# Side-chain changes in a minibinder against a Kineococcus SseB domain protein

A phenylalanine stood at the centre of the site, on a target strand whose backbone was open for pairing, with a helix running alongside. It belonged to an SseB protein N-terminal domain-containing protein from Kineococcus, and facing it was a minibinder of 68 residues. Every structure and every change in binding described here came from computer prediction, and none from laboratory measurement.

The target sequence, possibly one domain of the protein: MFAPVVAELGELDADGGDKSADMALALLTRPDGRRGLPLFTDLAALAAWRPDARPVPVPAEQAALSGVQEECDVLVLDPAGPVRFVVRRSAFWSLARGTAWVPAALDPAVAEAVRAAADGFDVVRGTRCEPGRGAELRVVLGLAPGLTREAVDEVLRGVGERLATGVVAERAESVEFRVLPA

The starting binder: QFKENDEAFMLIDLKKGVGLLEYVENGNTLVLAKAYKKSEKKKFKEIPGKKFKSREEALEEFEKLKNQ

Structure prediction before any mutation:
């Protein structure tokens, strides 16, 4: 893959100078402020996007690490091409670590962290992870019957707070809970 | 009280530290929704004064909170 590198304005020197120009990754910025790292499958794809960018060959793992370092939310493969592919932070974080990507709902480490987060709540009788419909990960909690809404509220907030650190937060950007009687 | 036919759903954006809790009856009728923001102490605190008429309205507010 090729990463797009451009000279930073205001740090360029005259041609033939002894100073090196500062080079930076060209990033995508969406109107909502989210940042993306564009990557390219070939030189023509890069030239179609930004012909003045210098192509830098980069392994997928190094590209993913650069996306993490630049605080990108996505990697976008071939953004100017007819076929573009978007890789979310959870997936490219796995690439940066050199591990196979697994959806959070299928990740055994996520499932274990969910069980551990629920262990502190006696009313939680079971947990299950599923692909989310409104979030990346759905956590299904089996709760004892007869709880007040205040008790359900406290459980959901408490489990959510525990999931906000650790592997679930690392591998999923959003979580939804569904409560079922157990 | 949380009845057998009621459902509870909570959406959490883990990076932005925002949450939306919904209580729903009969599969889709919103009973109550509460919005939450993670405090400096890393606890979800309810954002007071939020009222919602529908799940669509609650989801719209959740999207606004994520983008602050």
């Amino acid at each position: 893959m090729f990463a797009p590198v451009v000279a930073e304005l205001g740090e360029l020197d005259a041609d033939g100078g002894d100073k090196s120009a500062d080079m930076a990754l060209a990033l995508l910025t969406r109107p909502d402020g989210r940042r993306g790292l564009p990557l390219f499958t070939d030189l023509a794809a890069l030239a179609a996007w930004r012909p003045d960018a210098r192509p830098v060959p980069v392994p997928a793992e190094q590209a993913a690490l650069s996306g993490v370092q630049e605080e990108c939310d996505v990697l976008v493969l071939d953004p100017a091409g007819p076929v573009r592919f978007v890789v979310r932070r959870s997936a490219f974080w796995s690439l940066a670590r050199g591990t196979a990507w697994v959806p959070a709902a299928l990740d055994p480490a996520v499932a274990e962290a969910v069980r551990a987060a629920a262990d502190g709540f006696d009313v939680v009788r079971g947990t299950r992870c599923e692909p989310g419909r409104g979030a990346e990960l759905r956590v299904v909690l089996g709760l004892a019957p007869g709880l007040t809404r205040e008790a359900v509220d406290e459980v959901l907030r408490g489990v959510g707070e525990r999931l906000a650190t650790g592997v679930v937060a690392e591998r999923a950007e959003s979580v939804e809970f569904r409560v079922l009687p157990a | 009280q949380f009845k057998e036919n009621d459902e509870a759903f909570m959406l959490i954006d883990l990076k932005k530290g925002v949450g939306l809790l919904e209580y729903v009856e009969n599969g889709n009728t919103l009973v109550l929704a509460k919005a939450y923001k993670k405090s400096e102490k890393k606890k979800f605190k309810e954002i007071p004064g939020k009222k919602f008429k529908s799940r669509e309205e609650a989801l719209e507010e959740f999207e606004k909170l994520k983008n602050q």

That phenylalanine was Phe177. The binder's first strand lay beside it, with Ala8, Met10 and Ile12 making backbone hydrogen bonds to the target's Val179, Phe177 and Val175, respectively. The binder's other strands faced the helix, from target Arg149 to Glu161.

Each variant was made from the best design so far, which I'll call the reference, and compared with it. Changes were carried forward only when the prediction improved.

## 1. Lys15 to Tyr

The first variant changed Lys15 to Tyr and was predicted to bind far worse than the starting design. This loop lysine sat near the target's Arg89, so removing a positive charge might have looked like a relief. Yet with tyrosine, the binder could no longer be placed on the target with confidence. The lysine's contacts didn't explain that.

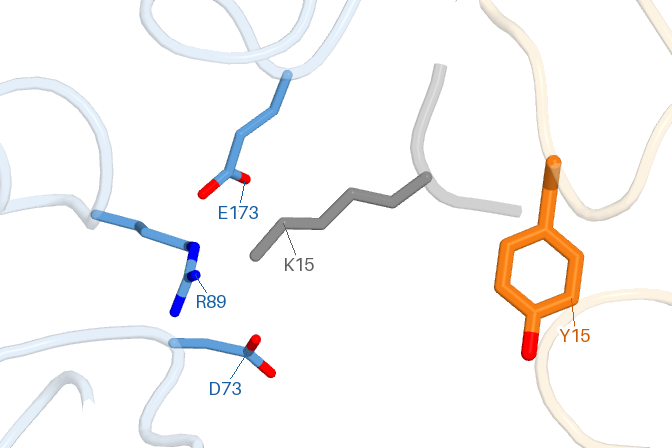
Lys15 to Tyr, laid onto the reference pose, with the old side chain in gray, the new one in orange, and target Asp73, Arg89 and Glu173 in blue. Only one of the repeated predictions is pictured each time, with dashes for its possible hydrogen bonds; the description keeps to bonds found in a majority of the models.

## 2. Ala8 to Val and Met10 to Trp

Changing Ala8 to Val and Met10 to Trp gave a poorer predicted binder. Both strand positions kept their backbone hydrogen bonds. Valine added contact with target Val152, while tryptophan reached Arg157 and hydrogen-bonded to the backbone of Leu156. The binder's Lys15 even gained a salt bridge to target Glu173. So added contact was no guarantee of improvement. Perhaps the bulk strained the fit, though I can't assign that to either change.

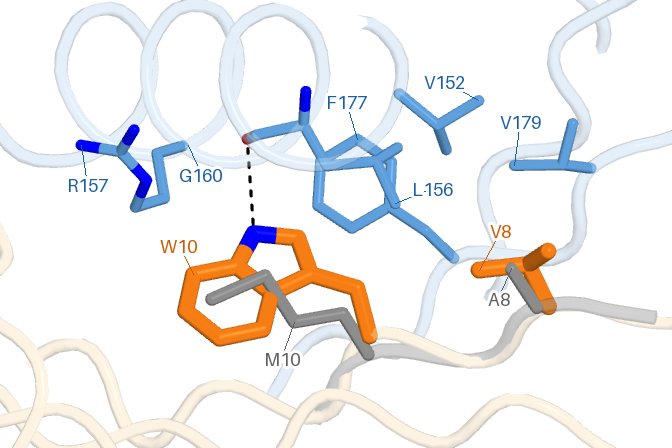
Ala8 to Val and Met10 to Trp, with target Val152, Leu156, Arg157, Phe177 and Val179.

## 3. Asp13 to Asn

With Asp13 to Asn, the variant came out behind in the prediction. Both side chains, late in the binder's first strand, only grazed the target's Glu173 and Ser174. Asparagine has much the same shape without the negative charge, so electrostatics may have mattered, but these contacts offered no clear reason.

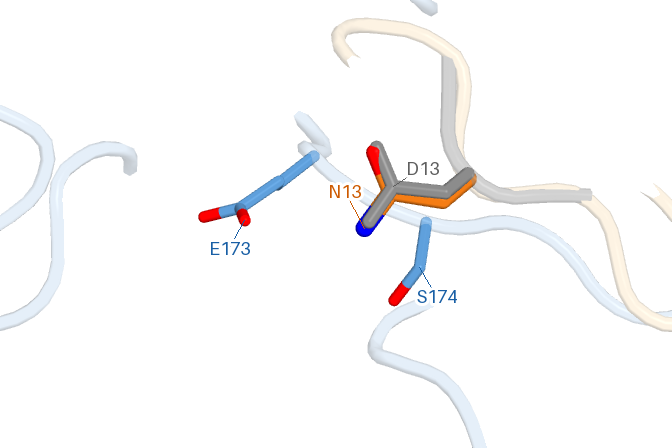
Asp13 to Asn beside target Glu173 and Ser174.

## 4. Ala8 to Gly

Ala8 to Gly was expected to hurt binding badly. Alanine had rested against target Val179 and paired with its backbone, whereas the glycine variant had no reliable placement. Glycine can make the same backbone bonds, but it lacks the methyl group and is much more flexible, which may have loosened this end of the strand.

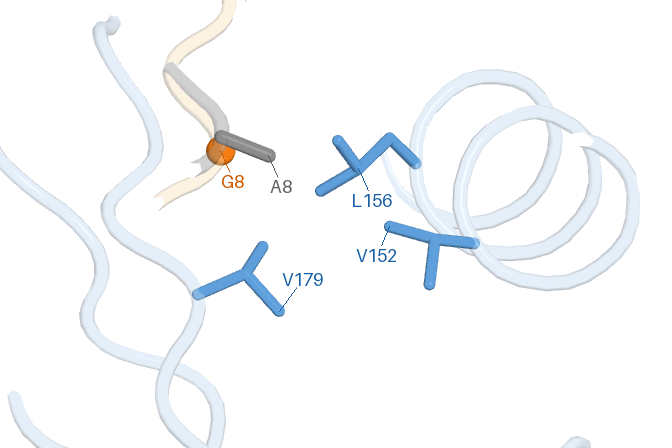
Ala8 to Gly, with target Val152, Leu156 and Val179.

## 5. Met10 to Lys and Lys15 to Phe

Next came Met10 to Lys with Lys15 to Phe, a pair predicted to bind much worse. Methionine had lain against the target's hydrophobic Leu156 and Phe177, and the variant yielded no trustworthy complex. Burying a charge there would probably be costly. However, an aromatic ring at binder position 15 had already been damaging alone, so either change could have been responsible.

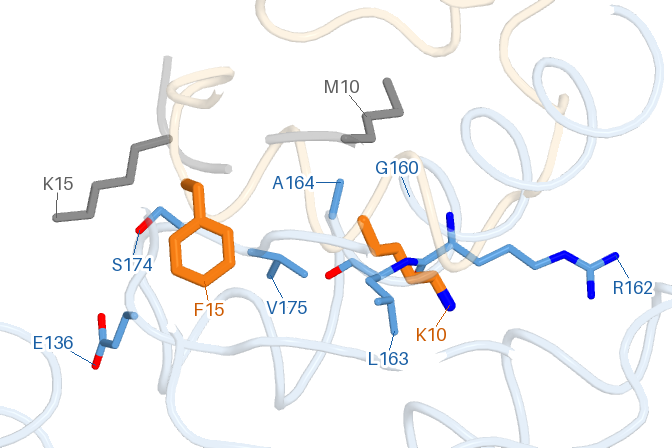
Met10 to Lys and Lys15 to Phe, overlaid on the reference pose, with target Gly160, Leu163, Ala164 and Val175.

## 6. Ile12 to Trp and Lys15 to Trp

The variant carrying Ile12 to Trp and Lys15 to Trp fell far behind in the prediction. Isoleucine had fitted between target Gly160 on the helix and Phe177 on the strand. With the tryptophans, the binder's position became uncertain. A bulky indole may have been too much for that space, although the loss of Lys15 again clouded the reading.

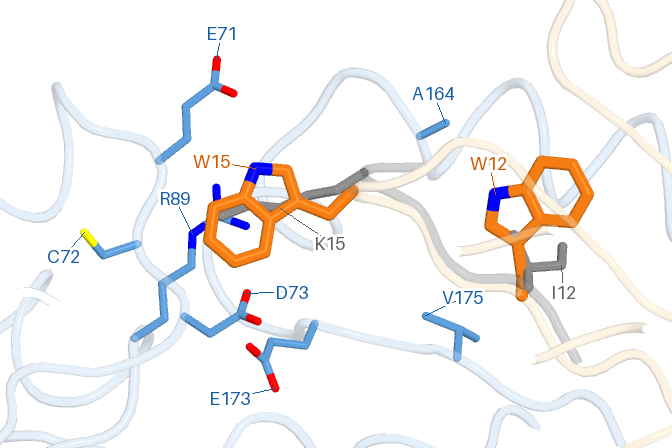
Ile12 to Trp and Lys15 to Trp, with target Asp73, Arg89, Ala164, Glu173 and Val175.

## 7. Phe9 to Ile and Leu21 to Lys

Phe9 to Ile together with Leu21 to Lys made a much poorer predicted binder. The phenylalanine had leaned on target Arg178, and the leucine, on the binder's second strand, on target Asp153. You might have expected lysine to pair with that aspartate, but no dependable arrangement emerged. Lost hydrophobic packing was a possible cause, though this variant couldn't separate the two changes.

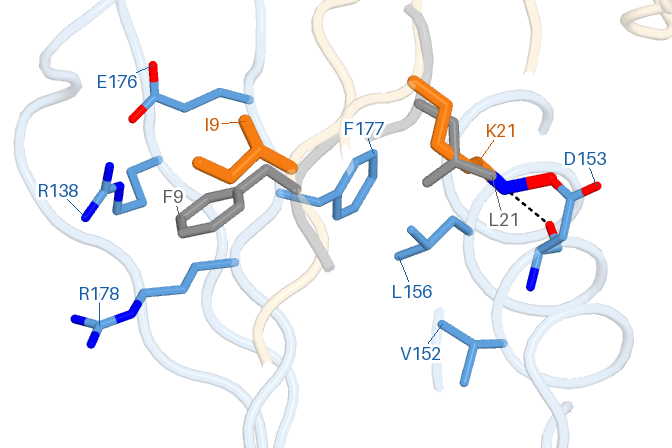
Phe9 to Ile and Leu21 to Lys, with target Val152, Asp153, Leu156 and Arg178.

## 8. Tyr23 to Phe

Tyr23 to Phe was predicted to bind better, and this variant became the reference. On the binder's second strand, tyrosine had made hydrogen bonds to the target helix at Arg149 and Asp153, while its ring lay against Arg149 and Val152. Phenylalanine gave up those bonds and kept the ring contacts. A hydroxyl has to shed water to enter an interface, and here its hydrogen bonds may not have repaid that cost.

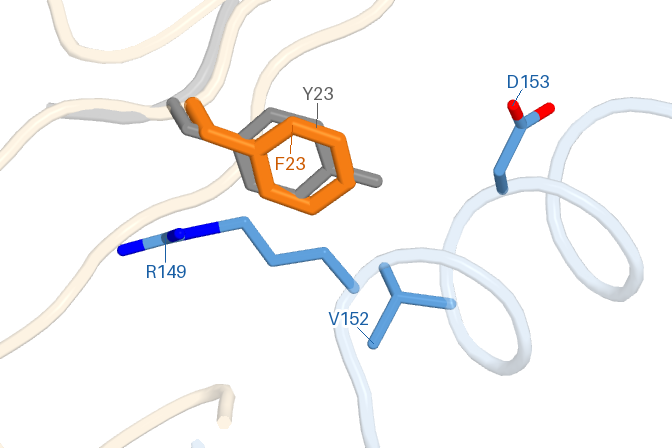
Tyr23 to Phe beside target Arg149, Val152 and Asp153.

## 9. Phe2 to Leu and Glu7 to Trp

Against the new reference, Phe2 to Leu with Glu7 to Trp was expected to hurt. In the binder's opening loop, leucine kept the backbone bond to target Leu147 and the contact with Val152, but no longer reached Val179. Tryptophan traded the glutamate's salt bridge with target Arg178 for packing along Arg178, Val179 and Leu180. Either loss might have outweighed the new surface covered.

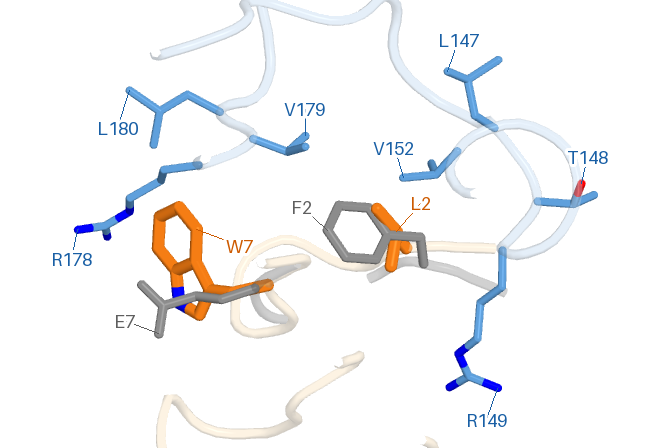
Phe2 to Leu and Glu7 to Trp, with target Leu147, Val152, Arg178, Val179 and Leu180.

## 10. Met10 to Ile

A lone change of Met10 to Ile left the variant far behind in the prediction. Methionine had nestled against target Leu156 and Phe177, but with isoleucine there was no convincing docked structure. Being hydrophobic was evidently not enough. Isoleucine branches right beside the backbone and has a shorter reach, so its shape probably suited this spot poorly.

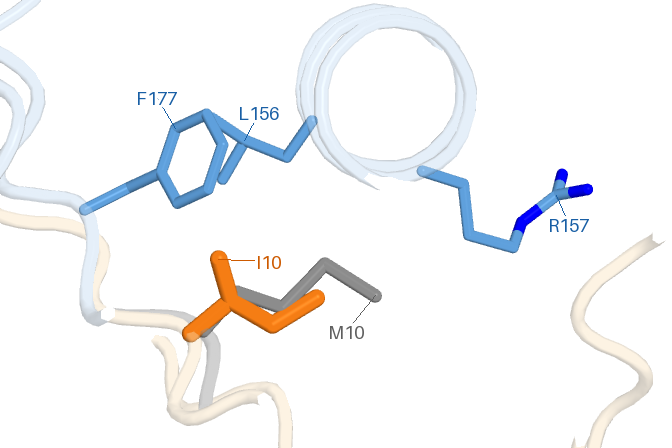
Met10 to Ile, with target Leu156, Arg157 and Phe177.

## 11. Phe9 to Tyr

Phe9 to Tyr left predicted binding about the same, and the reference kept its phenylalanine. Either ring lay against target Arg178. Side chains alternate along a strand, so this one presumably faced away from the hydrophobic seam, where an extra hydroxyl could remain in water.

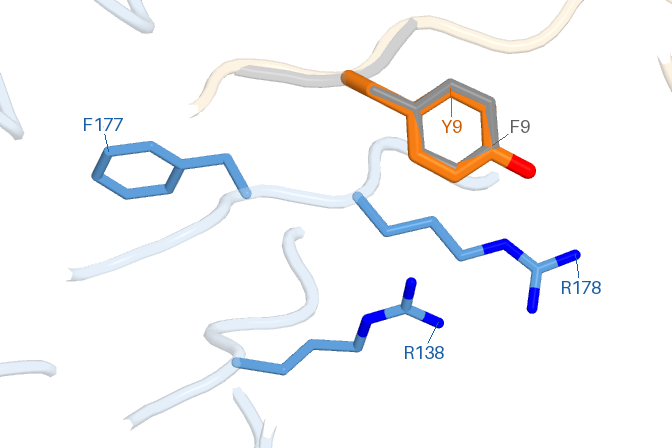
Phe9 to Tyr near target Arg138, Phe177 and Arg178.

## 12. Met10 to Phe and Leu14 to Phe

Met10 to Phe with Leu14 to Phe came out ahead in the prediction, and both changes joined Phe23 in the reference. Phe10 retained methionine's contacts with target Leu156 and Phe177 and added Arg157. In the loop after the strand, Phe14 kept leucine's contacts with target Ala164, Val168, Ala169 and Val175 and reached Leu163. It stopped packing against Glu173 but preserved the backbone bond to it.

Next door, the binder's Lys15 gained a salt bridge to target Asp73. The flat rings plausibly filled the seam between helix and strand more fully, but they arrived together, and neither could take the credit alone.

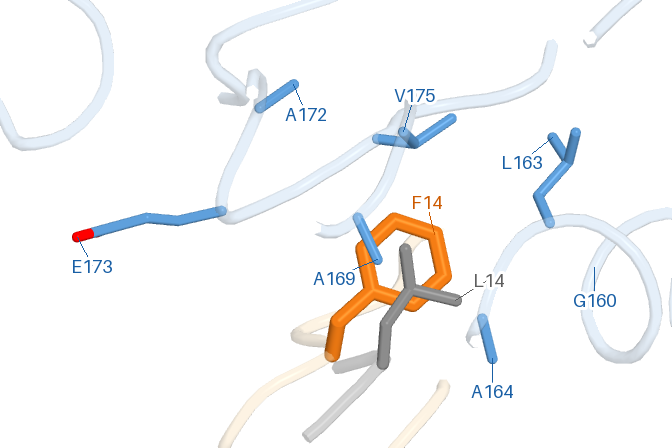
Leu14 to Phe among target Leu163, Ala164, Ala169, Glu173 and Val175.

## 13. Lys15 to Tyr

Lys15 to Tyr returned on this reference and was again predicted to bind far worse. The lysine now had a clear partner in target Asp73, and tyrosine, which cannot form that salt bridge, left the binder without a settled position. The same change had been damaging before the bridge appeared, though, so its loss was probably only part of the story.

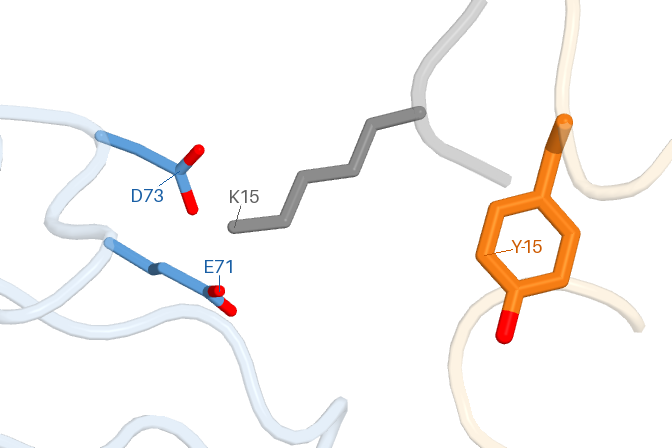
Lys15 to Tyr, superimposed on the reference pose, with target Glu71 and Asp73.

## 14. Phe9 to Ile

On its own, Phe9 to Ile came out roughly level in the prediction and was not kept. Isoleucine touched target Arg178 as the ring had, so an aromatic group seemed unnecessary. That pointed toward Leu21 to Lys as the likelier problem in variant 7, with the caution that the reference had changed in between.

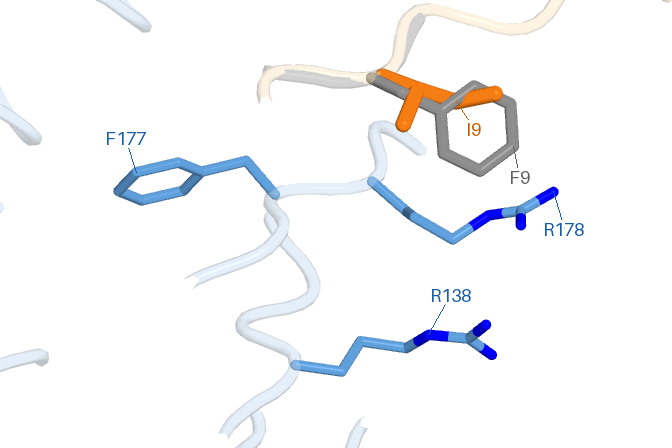
Phe9 to Ile near target Arg138, Phe177 and Arg178.

## 15. Phe14 to Lys

Changing Phe14 to Lys produced a far poorer predicted binder. Lysine hydrogen-bonded to the backbone of target Ala169 and Ala172 and lay against Glu173, but the ring's hydrophobic contacts and the backbone bond to Glu173 were gone. Farther away, the binder's Ala8 and Ile12 lost their packing against target Val179 and Gly160, respectively, while its Val31 met target Arg149. Leaving the hydrophobic pocket unfilled seemed to have shifted the whole interface.

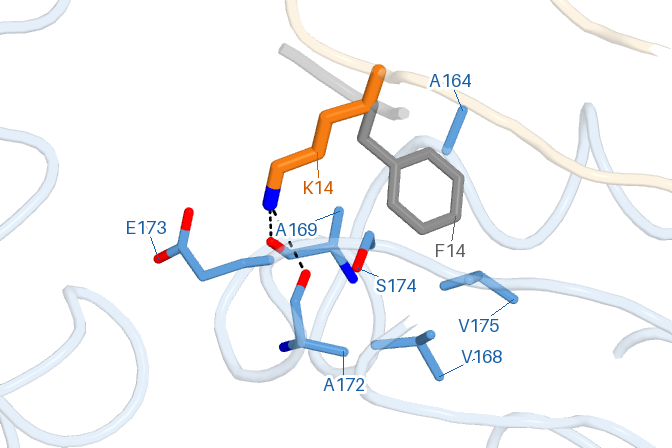
Phe14 to Lys, with target Ala164, Val168, Ala169, Ala172, Glu173 and Val175.

## 16. Phe14 to Tyr and Lys15 to Tyr

The pair Phe14 to Tyr and Lys15 to Tyr was expected to hurt severely. The reference had held a ring in the pocket and a salt bridge to target Asp73, while this variant couldn't be positioned reliably. A hydroxyl may have been unwelcome in the pocket, but Lys15 to Tyr was enough by itself for such a result.

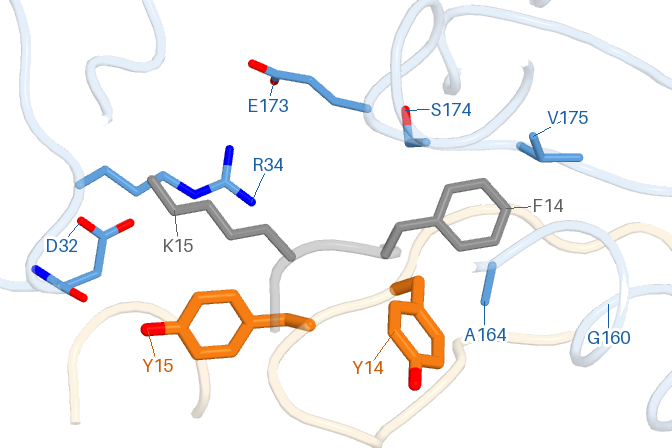
Phe14 to Tyr and Lys15 to Tyr, laid onto the reference pose, with target Arg34, Ala164, Glu173 and Val175.

## 17. Ala8 to Tyr and Asp13 to Phe

Predicted binding was much worse with Ala8 to Tyr and Asp13 to Phe. In the reference, alanine sat against target Val179, and the aspartate by now formed a salt bridge with target Arg34. How the variant docked was left in doubt. Crowding at position 8, the lost charge at position 13, or both could have accounted for it.

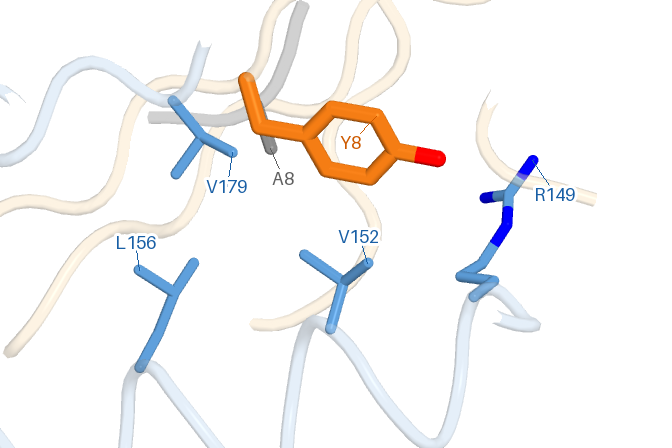
Ala8 to Tyr, with target Arg149, Val152, Leu156 and Val179.

## 18. Lys38 to Ile

Lys38 to Ile made little difference to predicted binding, so the reference stood. This lysine, on the binder's third strand, had only brushed target Ala164, and isoleucine made no consistent contact. The binder's Lys42 picked up target Ala164 and Thr165, while its Ile12 lost touch with Gly160 and its Phe14 with Val168. Those shifts may have cancelled out.

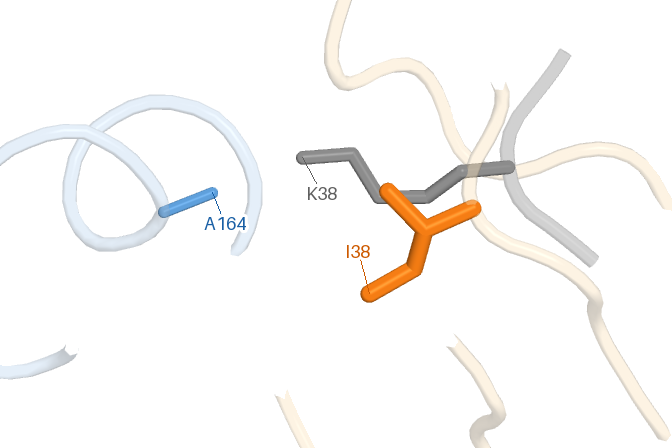
Lys38 to Ile near target Ala164.

## The final design and what this target wanted

The best design was variant 12, carrying Met10 to Phe, Leu14 to Phe and Tyr23 to Phe. It was predicted to bind far better than the start, with a confidently modelled interface.

Its sequence: QFKENDEAFFLIDFKKGVGLLEFVENGNTLVLAKAYKKSEKKKFKEIPGKKFKSREEALEEFEKLKNQ

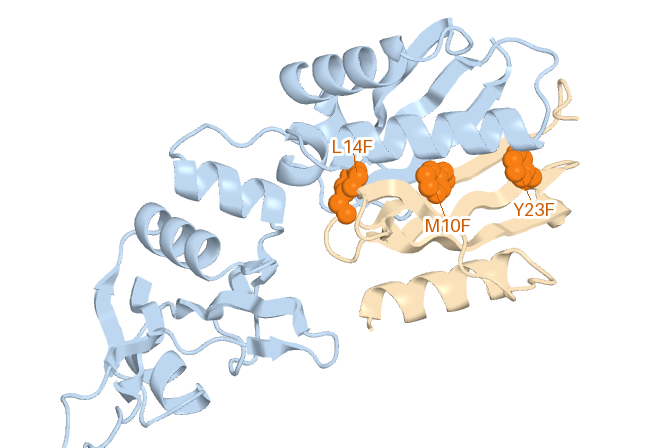
The final complex, with the target in pale blue, the binder in pale orange, and the side chains changed from the start as orange spheres.

The predictions favored a binder strand paired with the target's backbone from Glu173 to Val179, with hydrophobic side chains filling the seam beside the helix. That meant a small alanine at binder position 8, isoleucine at 12, and phenylalanines at 10 and 14, which were favored as a pair. Near target Val152, they preferred phenylalanine to tyrosine at binder position 23, and the best design kept its Phe2.

Around that core, the favored design matched charges, setting its Glu7, Asp13, Lys15 and Lys34 against the target's Arg178, Arg34, Asp73 and Asp153, respectively. Its Leu21, Tyr36 and Phe44 covered the helix, while positions 9 and 38 tolerated the single changes tried.

The predictions argued against glycine at binder position 8, isoleucine at 10, asparagine at 13, lysine at 14 and tyrosine at 15. Other aromatics at 15, larger residues at 8, tryptophan at 10 or 12, and lysine at 10 or 21 were suspect too, though seen only alongside other changes. Above all, they favored hydrophobic side chains shaped to fit the seam over extra bulk or extra hydrogen bonds.